Student: This site poses a mixed chemical problem. Greasy side chains lie among lysines, arginines and acids, so a binder must cover the first and answer the charges of the second. The target is a bacterial AAA-ATPase-like domain-containing protein, perhaps one domain of it, and the binder is a nanobody.
Target sequence: MVDDFEKDNPGFFYNPSKTFIDLYMKSGFYIAELVKRLYNSKCLKNTFPNFEERLKRILENQVCGFVPSPFIYNISTNFIFGNLSRDISRKNFVLEDTIPAAKEGKLQKLVDKYFE
Starting nanobody: EVQLLESGGGLVQPGGSLRLSCAASGRTLGGNKYAWFRQAPGKERELVSEIKNKGVKFYADSVKGRFTISRDNSKNTLYLQMNSLKPEDTAVYYCNARKMTFLSYEDYWGQGTLVTVSS

Co-folded model of the target and the binder:
Amino acid sequence: MVDDFEKDNPGFFYNPSKTFIDLYMKSGFYIAELVKRLYNSKCLKNTFPNFEERLKRILENQVCGFVPSPFIYNISTNFIFGNLSRDISRKNFVLEDTIPAAKEGKLQKLVDKYFE
Amino acid sequence: EVQLLESGGGLVQPGGSLRLSCAASGRTLGGNKYAWFRQAPGKERELVSEIKNKGVKFYADSVKGRFTISRDNSKNTLYLQMNSLKPEDTAVYYCNARKMTFLSYEDYWGQGTLVTVSS
């Protein structure tokens, strides 16, 4: 399992350069779990000892998602960000329904448009 | 498949400089995020620096102002210029290349090059 492999090989899956995407966000639970795992990883703690910088790195550079409606956007971003500082950008969470792009075979073009 | 080969490590006195190179084979460096990581004996691996596809650079606080990441797409080579070296910079330095697609995730590591900063 990924967790067992990461335990034996710290920083292989959970490191500051790894990026994760949710193509069709709902509650934000998947993103929130990734944030928790990245935040608690030894590699991120070593690179970003300050907890605020660590969270900023994760939320602005590592996790990202497409959210299909404004209602879900508000619910999911409130869940993910909670009471965190407004200084942390929400730019990685994009209000966009990915279904049309998926049906046209254009998902990679959409990903490239918003994320690098 | 991408293969990464680091070079340029060695023994240097405090205050000295080294330039690390990472030669990529099998595909160009374009379209990927590239990074240097390091790991000192008995310590956890840490991110030193990265450069994104569009040229945005990141440096860890411990190296900011002393290290410079760059790439030469014509030579498929990533560089790390390390100035004002300190004993704390002693580590094995790893080159990393990453490419994300909506279907898969590509992640490549070099074997590392040792940098020793000692009197």
């Amino acid at each position: 399992m990924v967790d067992d492999f990461e335990k034996d090989n710290p920083g292989f899956f959970y490191n500051p350069s790894k990026t994760f995407i949710d193509l069709y966000m709902k509650s934000g639970f998947y993103i929130a779990e990734l944030v928790k795992r990245l935040y608690n990883s030894k590699c991120l703690k070593n690179t970003f000892p300050n907890f605020e910088e660590r969270l900023k790195r994760i939320l602005e550079n590592q996790v990202c998602g497409f959210v299909p409606s404004p209602f879900i956007y508000n619910i999911s971003t409130n869940f993910i960000f909670g009471n965190l500082s407004r200084d942390i950008s929400r730019k990685n969470f994009v209000l966009e329904d990915t279904i049309p792009a998926a049906k046209e075979g254009k998902l990679q073009k959409l990903v490239d448009k918003y994320f690098e | 498949e991408v293969q990464l080969l680091e070079s340029g490590g060695g023994l240097v006195q405090p205050g000295g400089s080294l330039r690390l190179s990472c030669a990529a084979s099998g595909r160009t460096l374009g379209g990927n995020k590239y990074a240097w990581f390091r790991q000192a004996p008995g310590k956890e691996r840490e991110l030193v620096s990265e450069i994104k596809n569009k040229g945005v650079k990141f440096y860890a606080d411990s190296v900011k102002g002393r290290f410079t990441i760059s790439r030469d797409n014509s030579k498929n080579t990533l560089y790390l210029q390390m100035n004002s070296l300190k004993p704390e910079d002693t580590a094995v330095y790893y080159c990393n290349a990453r490419k994300m697609t909506f279907l898969s995730y590509e992640d490549y590591w070099g074997q590392g090059t040792l940098v020793t900063v000692s009197s």
How does the nanobody meet the site at the start?

Tutor: One caution first: the structures and binding effects here are all computed, not measured, and may be wrong. Numbering simply runs along each chain. In the starting model, the binder's K33, E50 and R98 all reach the target's S17, and E50 also forms a salt bridge with the target's R57. In CDR2, F58 rests against the target's F48. In CDR3, M100 touches T19 and I21, F102 covers L23, L107 and Q108, and Y105 lies on K18 and T19.

Student: Take F58 in CDR2 first. What does the F58G variant do?

Tutor: It is predicted to bind far worse. F58 lies against the target's F48, and glycine has no side chain to put there, which probably contributes to the loss. The model finds no arrangement it trusts for this variant, so there are no new contacts to read. The starting sequence remains the working design.

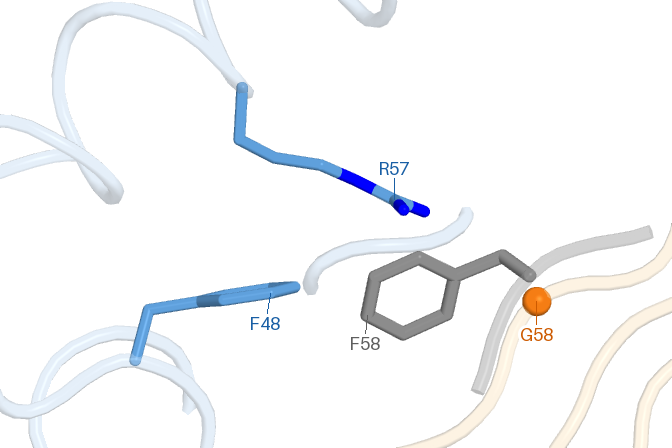
F58G in close-up, with the old side chain gray, the new one orange, and the target's F48 and R57 blue. Here and below, any dashes link polar atoms that lie close in one sampled model; only those that persist from model to model count as bonds in the text.

Student: Next, a double variant of the working design, E50Y/M100H, in CDR2 and CDR3?

Tutor: A large predicted loss. E50 holds S17 and pairs with R57, while M100 covers T19 and I21. Tyrosine gives up the negative charge and histidine is more polar than methionine, so either could hurt. With both changed at once and no trustworthy pose, the blame can't be divided. The working design stays put.

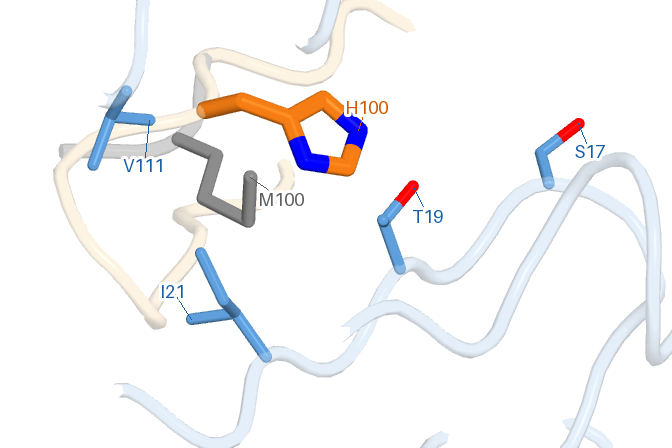
M100H laid onto the earlier design's pose, near the target's S17, T19, I21 and V111.

Student: What about E50I/Y105W, which again pairs CDR2 with CDR3?

Tutor: Predicted affinity is much lower. Isoleucine can neither hydrogen-bond to S17 through its side chain nor pair with R57, a likely part of the cost. Y105, which touches K18 and T19 and hydrogen-bonds to the backbone of T19, becomes a bulkier tryptophan. The model again commits to no pose, so the two effects stay tangled, and the working design is unchanged.

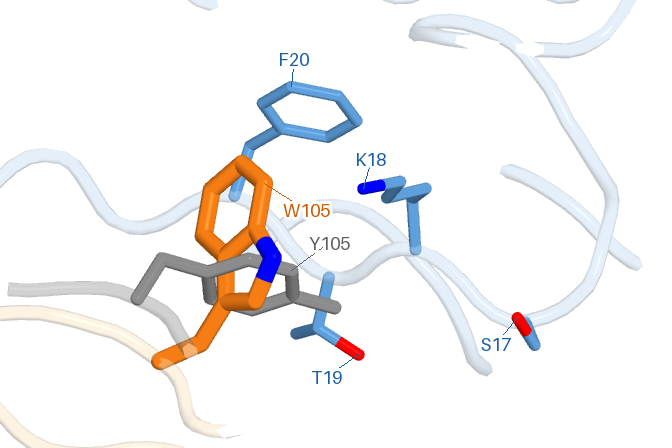
Y105W in close-up, with the target's S17, K18, T19 and F20.

Student: Back to position 58, with F58A?

Tutor: This replacement is predicted to be strongly deleterious. Alanine keeps only a stub of the side chain that covers F48, so lost contact area is a reasonable guess at the cause. There is no reliable pose to confirm it. We keep the working design.

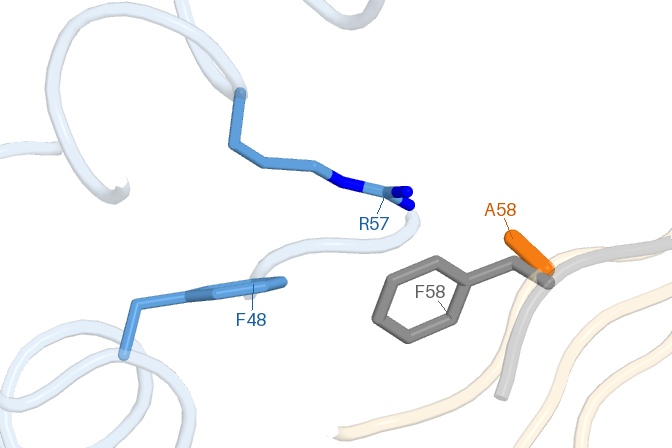
F58A in close-up, with the target's F48 and R57.

Student: And F58Y, which keeps the aromatic ring?

Tutor: It, too, is predicted to diminish binding greatly. The ring survives and only a hydroxyl is added, so lost size can't be the reason here. Without a confident pose, the contacts don't explain this result. The working design carries on as before.

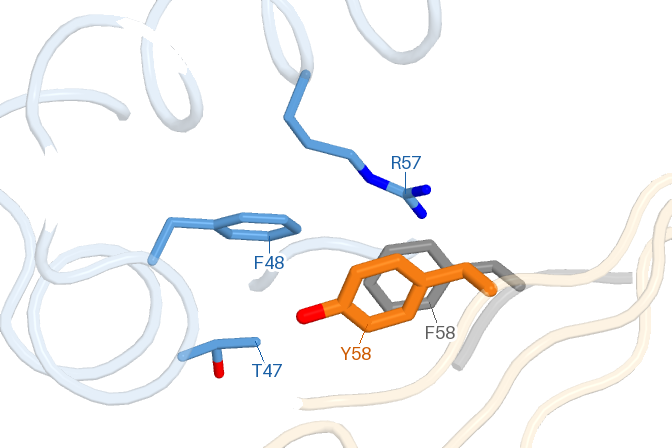
F58Y in close-up, with the target's T47, F48 and R57.

Student: E50Y returns, now beside a CDR3 change: E50Y/R98Q?

Tutor: This pair is predicted to be neutral. Y50 touches S17 and swaps the salt bridge with R57 for a hydrogen bond. Q98 still hydrogen-bonds to S17 and lies against K18, but loses R98's hydrogen bond to N15. It also removes a positive charge from beside K18, which may offset what is lost. A tie isn't carried forward, so E50 and R98 remain in the working design.

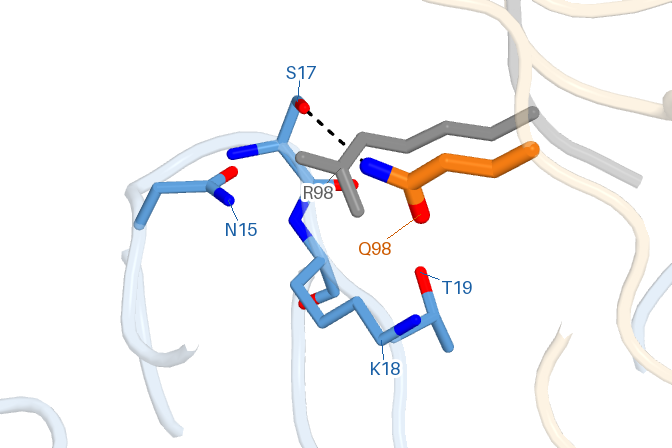
R98Q in close-up, with the target's N15, S17, K18 and T19.

Student: Now F102Y, in the middle of CDR3?

Tutor: A plain predicted gain, so F102Y joins the working design. Y102 keeps every contact F102 had: L23, L107 and Q108, plus its backbone hydrogen bond to Q108. The differences lie elsewhere. M100 gains a backbone hydrogen bond to Q108, and F37 and R45 reach the target's F12, while K33 and K52 each drop a contact. Nothing shows the new hydroxyl itself making a bond, so the cause remains open.

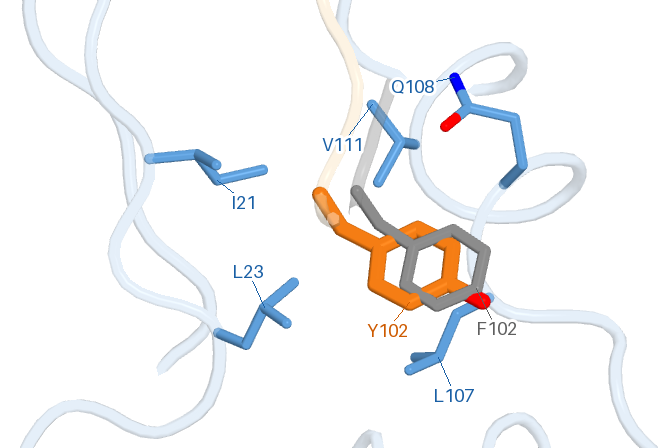
F102Y in close-up, with the target's I21, L23, L107, Q108 and V111.

Student: In that new working design, what does F58D do?

Tutor: It is predicted to bind far worse. Aspartate puts a small, charged group where a greasy ring met F48, a likely mismatch, although R57 is close enough that one might have hoped for a salt bridge. The model offers no dependable pose, and the working design keeps F58.

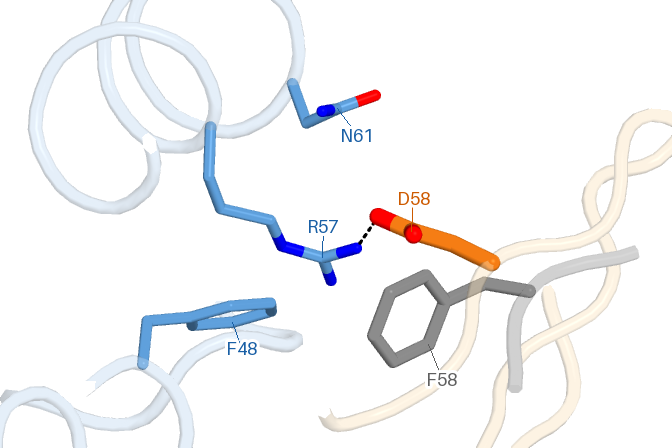
F58D in close-up, with the target's F48, R57 and N61.

Student: And two CDR3 replacements together, T101P/Y105D?

Tutor: Predicted affinity is about unchanged. The whole pose shifts: P101 touches C64 and F115 where T101 met Q108, while M100 gives up C64, F115 and its hydrogen bond to Q108. D105 makes no lasting contact, whereas Y105 in the working design touches K18 and F20 and hydrogen-bonds to Y30. Gains and losses seem to balance, and neither change is kept.

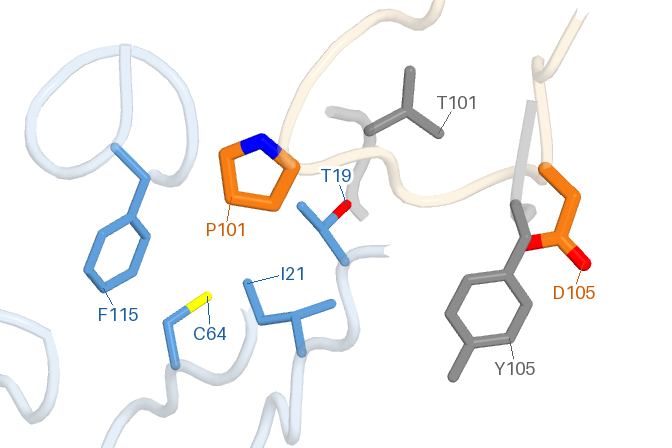
T101P/Y105D, with the old binder laid onto the new pose, near the target's T19, I21, C64 and F115.

Student: What if both CDR3 tyrosines turn aliphatic, as Y102L/Y105V?

Tutor: The pair is predicted to bind worse. L102 still covers L23, L107 and Q108 but loses the backbone hydrogen bond to Q108. V105 only grazes T19, so Y105's contacts with K18, F20 and Y30 vanish. Losing polar and aromatic contacts probably hurts, but the two replacements can't be separated. The working design holds on to both tyrosines.

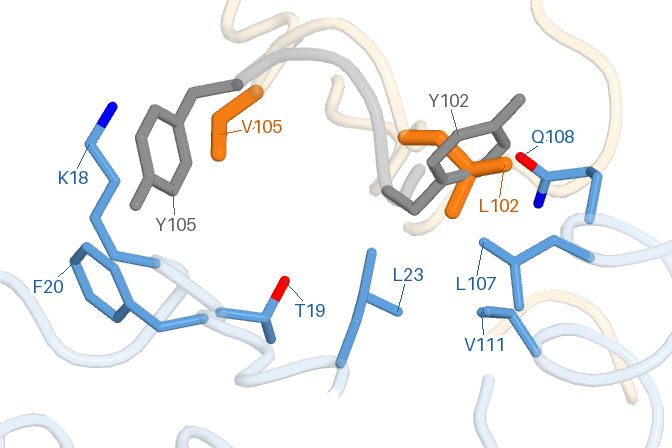
Y102L/Y105V in close-up, with the target's K18, T19, F20, L23, L107, Q108 and V111.

Student: Y105D comes back with a CDR2 partner: N53K/Y105D?

Tutor: This one brings a large predicted gain, and both replacements enter the working design. D105 now lies against K18 and T19 and hydrogen-bonds to T19's side chain and backbone. A negative charge near K18 is a sensible match. K53 has no lasting contact, and N53 had only a faint one with E116. Still, no variant tests either change alone, so the credit belongs to the pair.

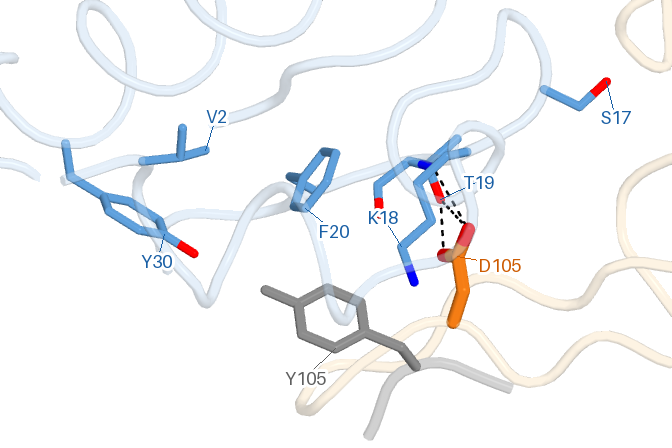
Y105D in close-up, with the target's V2, S17, K18, T19, F20 and Y30.

Student: Does L29F, in CDR1, matter to this design?

Tutor: It is predicted to be neutral. Neither L29 nor F29 has a lasting contact with the target, so little change is what one would expect. D105 picks up a salt bridge with K18 in this model, without a clear benefit. L29 stays.

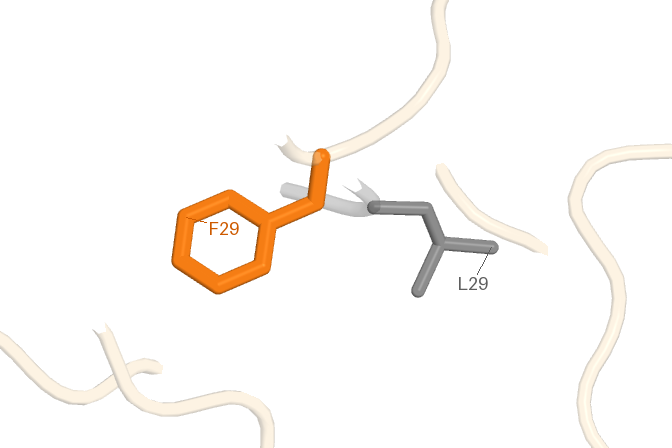
L29F in close-up, with no target residue near enough to be drawn.

Student: Let's retry F58D, now that the working design carries Y102, K53 and D105.

Tutor: This time there is no clear predicted change. D58 still touches F48 and forms a salt bridge with R57, which may make up for the lost ring and its contact with T47. Farther off, F37 and R45 leave F12, and D105 leaves K18. The same replacement fared very differently before, so its effect depends on the rest of the design. F58 remains.

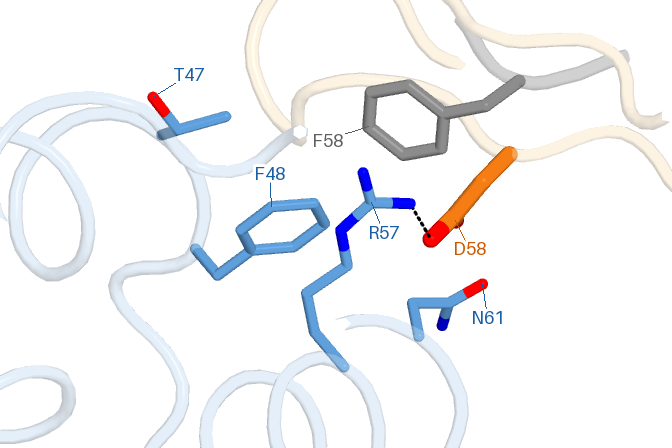
F58D in the later working design, with the target's T47, F48, R57 and N61.

Student: And R98L, in CDR3?

Tutor: Binding is predicted to hold about level. L98 touches only K18, giving up R98's contacts with S17, and E50's hydrogen bond to S17 goes as well. In return, the like charge beside K18 disappears, which may balance the account, as it may have with glutamine. The working design keeps R98.

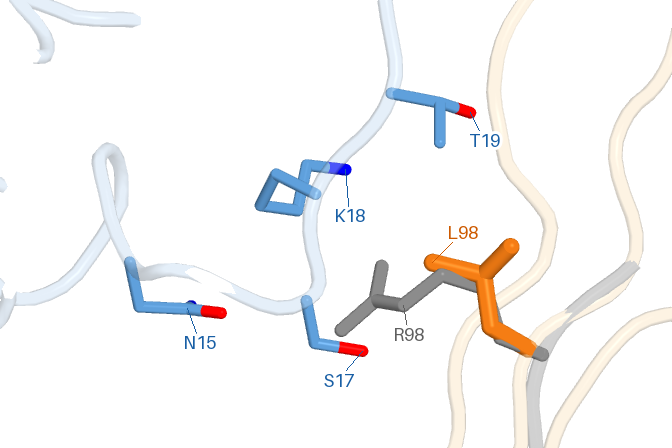
R98L in close-up, with the target's N15, S17, K18 and T19.

Student: Would a greasy but non-aromatic side chain do at 58, as in F58I?

Tutor: No, the model shows a predicted loss. I58 reaches F48 and R57 but not T47. F37 and R45 also leave F12, and D105 leaves K18, yet those same losses came with F58D, which broke even. One likely difference is that isoleucine can't form a salt bridge with R57. F58 is retained.

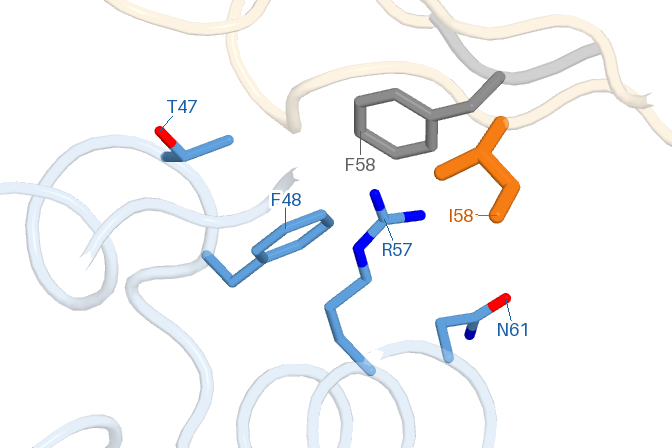
F58I in close-up, with the target's T47, F48, R57 and N61.

Student: And Y102V, back in CDR3?

Tutor: It is predicted to diminish binding. V102 keeps the contacts with L23, L107 and Q108, keeps the backbone hydrogen bond, and even adds V111. However, it is smaller and lacks a ring, which probably weakens the cover, and K99 loses its salt bridge with D112. Y102 stays.

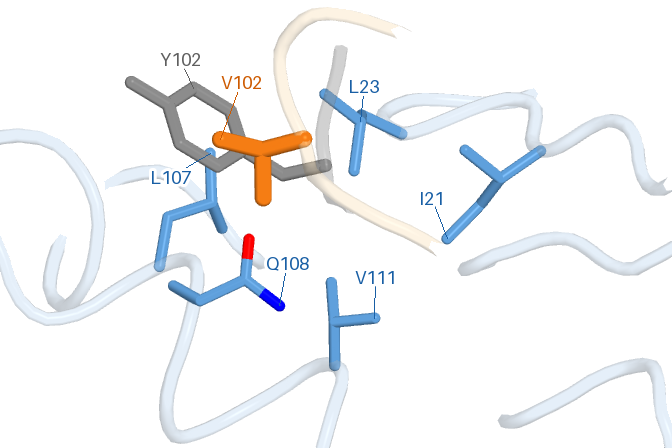
Y102V in close-up, with the target's I21, L23, L107, Q108 and V111.

Student: So which design comes out on top?

Tutor: The one carrying N53K/F102Y/Y105D, with a large predicted gain over the start.
Final nanobody: EVQLLESGGGLVQPGGSLRLSCAASGRTLGGNKYAWFRQAPGKERELVSEIKKKGVKFYADSVKGRFTISRDNSKNTLYLQMNSLKPEDTAVYYCNARKMTYLSDEDYWGQGTLVTVSS

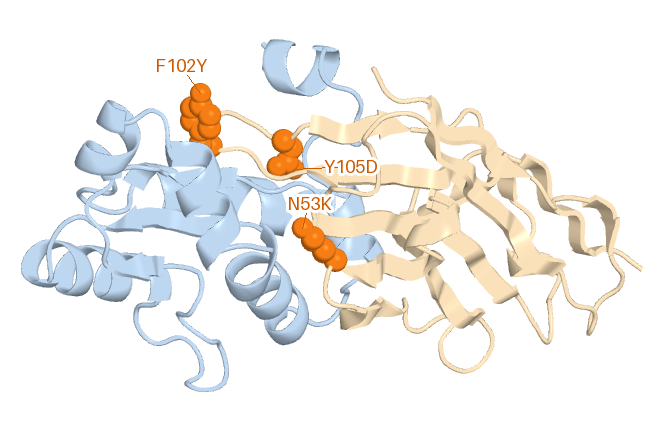
The whole final complex, target pale blue and binder pale orange, with the side chains that differ from the start as orange spheres.

Student: What does this target want from a binder, then?

Tutor: The predictions favor an aromatic side chain at 102, over the target's L23, L107 and Q108. Tyrosine does best there; valine does worse, as does leucine, though leucine was tested only beside Y105V.

At 58, they favor phenylalanine against F48. Glycine, alanine and tyrosine all fail in the starting design, and isoleucine falls short later. Aspartate is tolerated only in the later design, where it pairs with R57.

At 105, near K18 and T19, aspartate looks good alongside N53K but only neutral alongside T101P, so its value depends on context. At 50, glutamate answers both S17 and R57. Tyrosine can stand in when R98Q accompanies it, while isoleucine appeared only in a failed pair. Position 98 is forgiving: arginine and leucine come out level, and so does glutamine in its pair with E50Y.

What to avoid, then, is trimming the aromatic at 102, or giving up the ring at 58 without a charge to meet R57. Even these remain computed expectations until someone measures binding.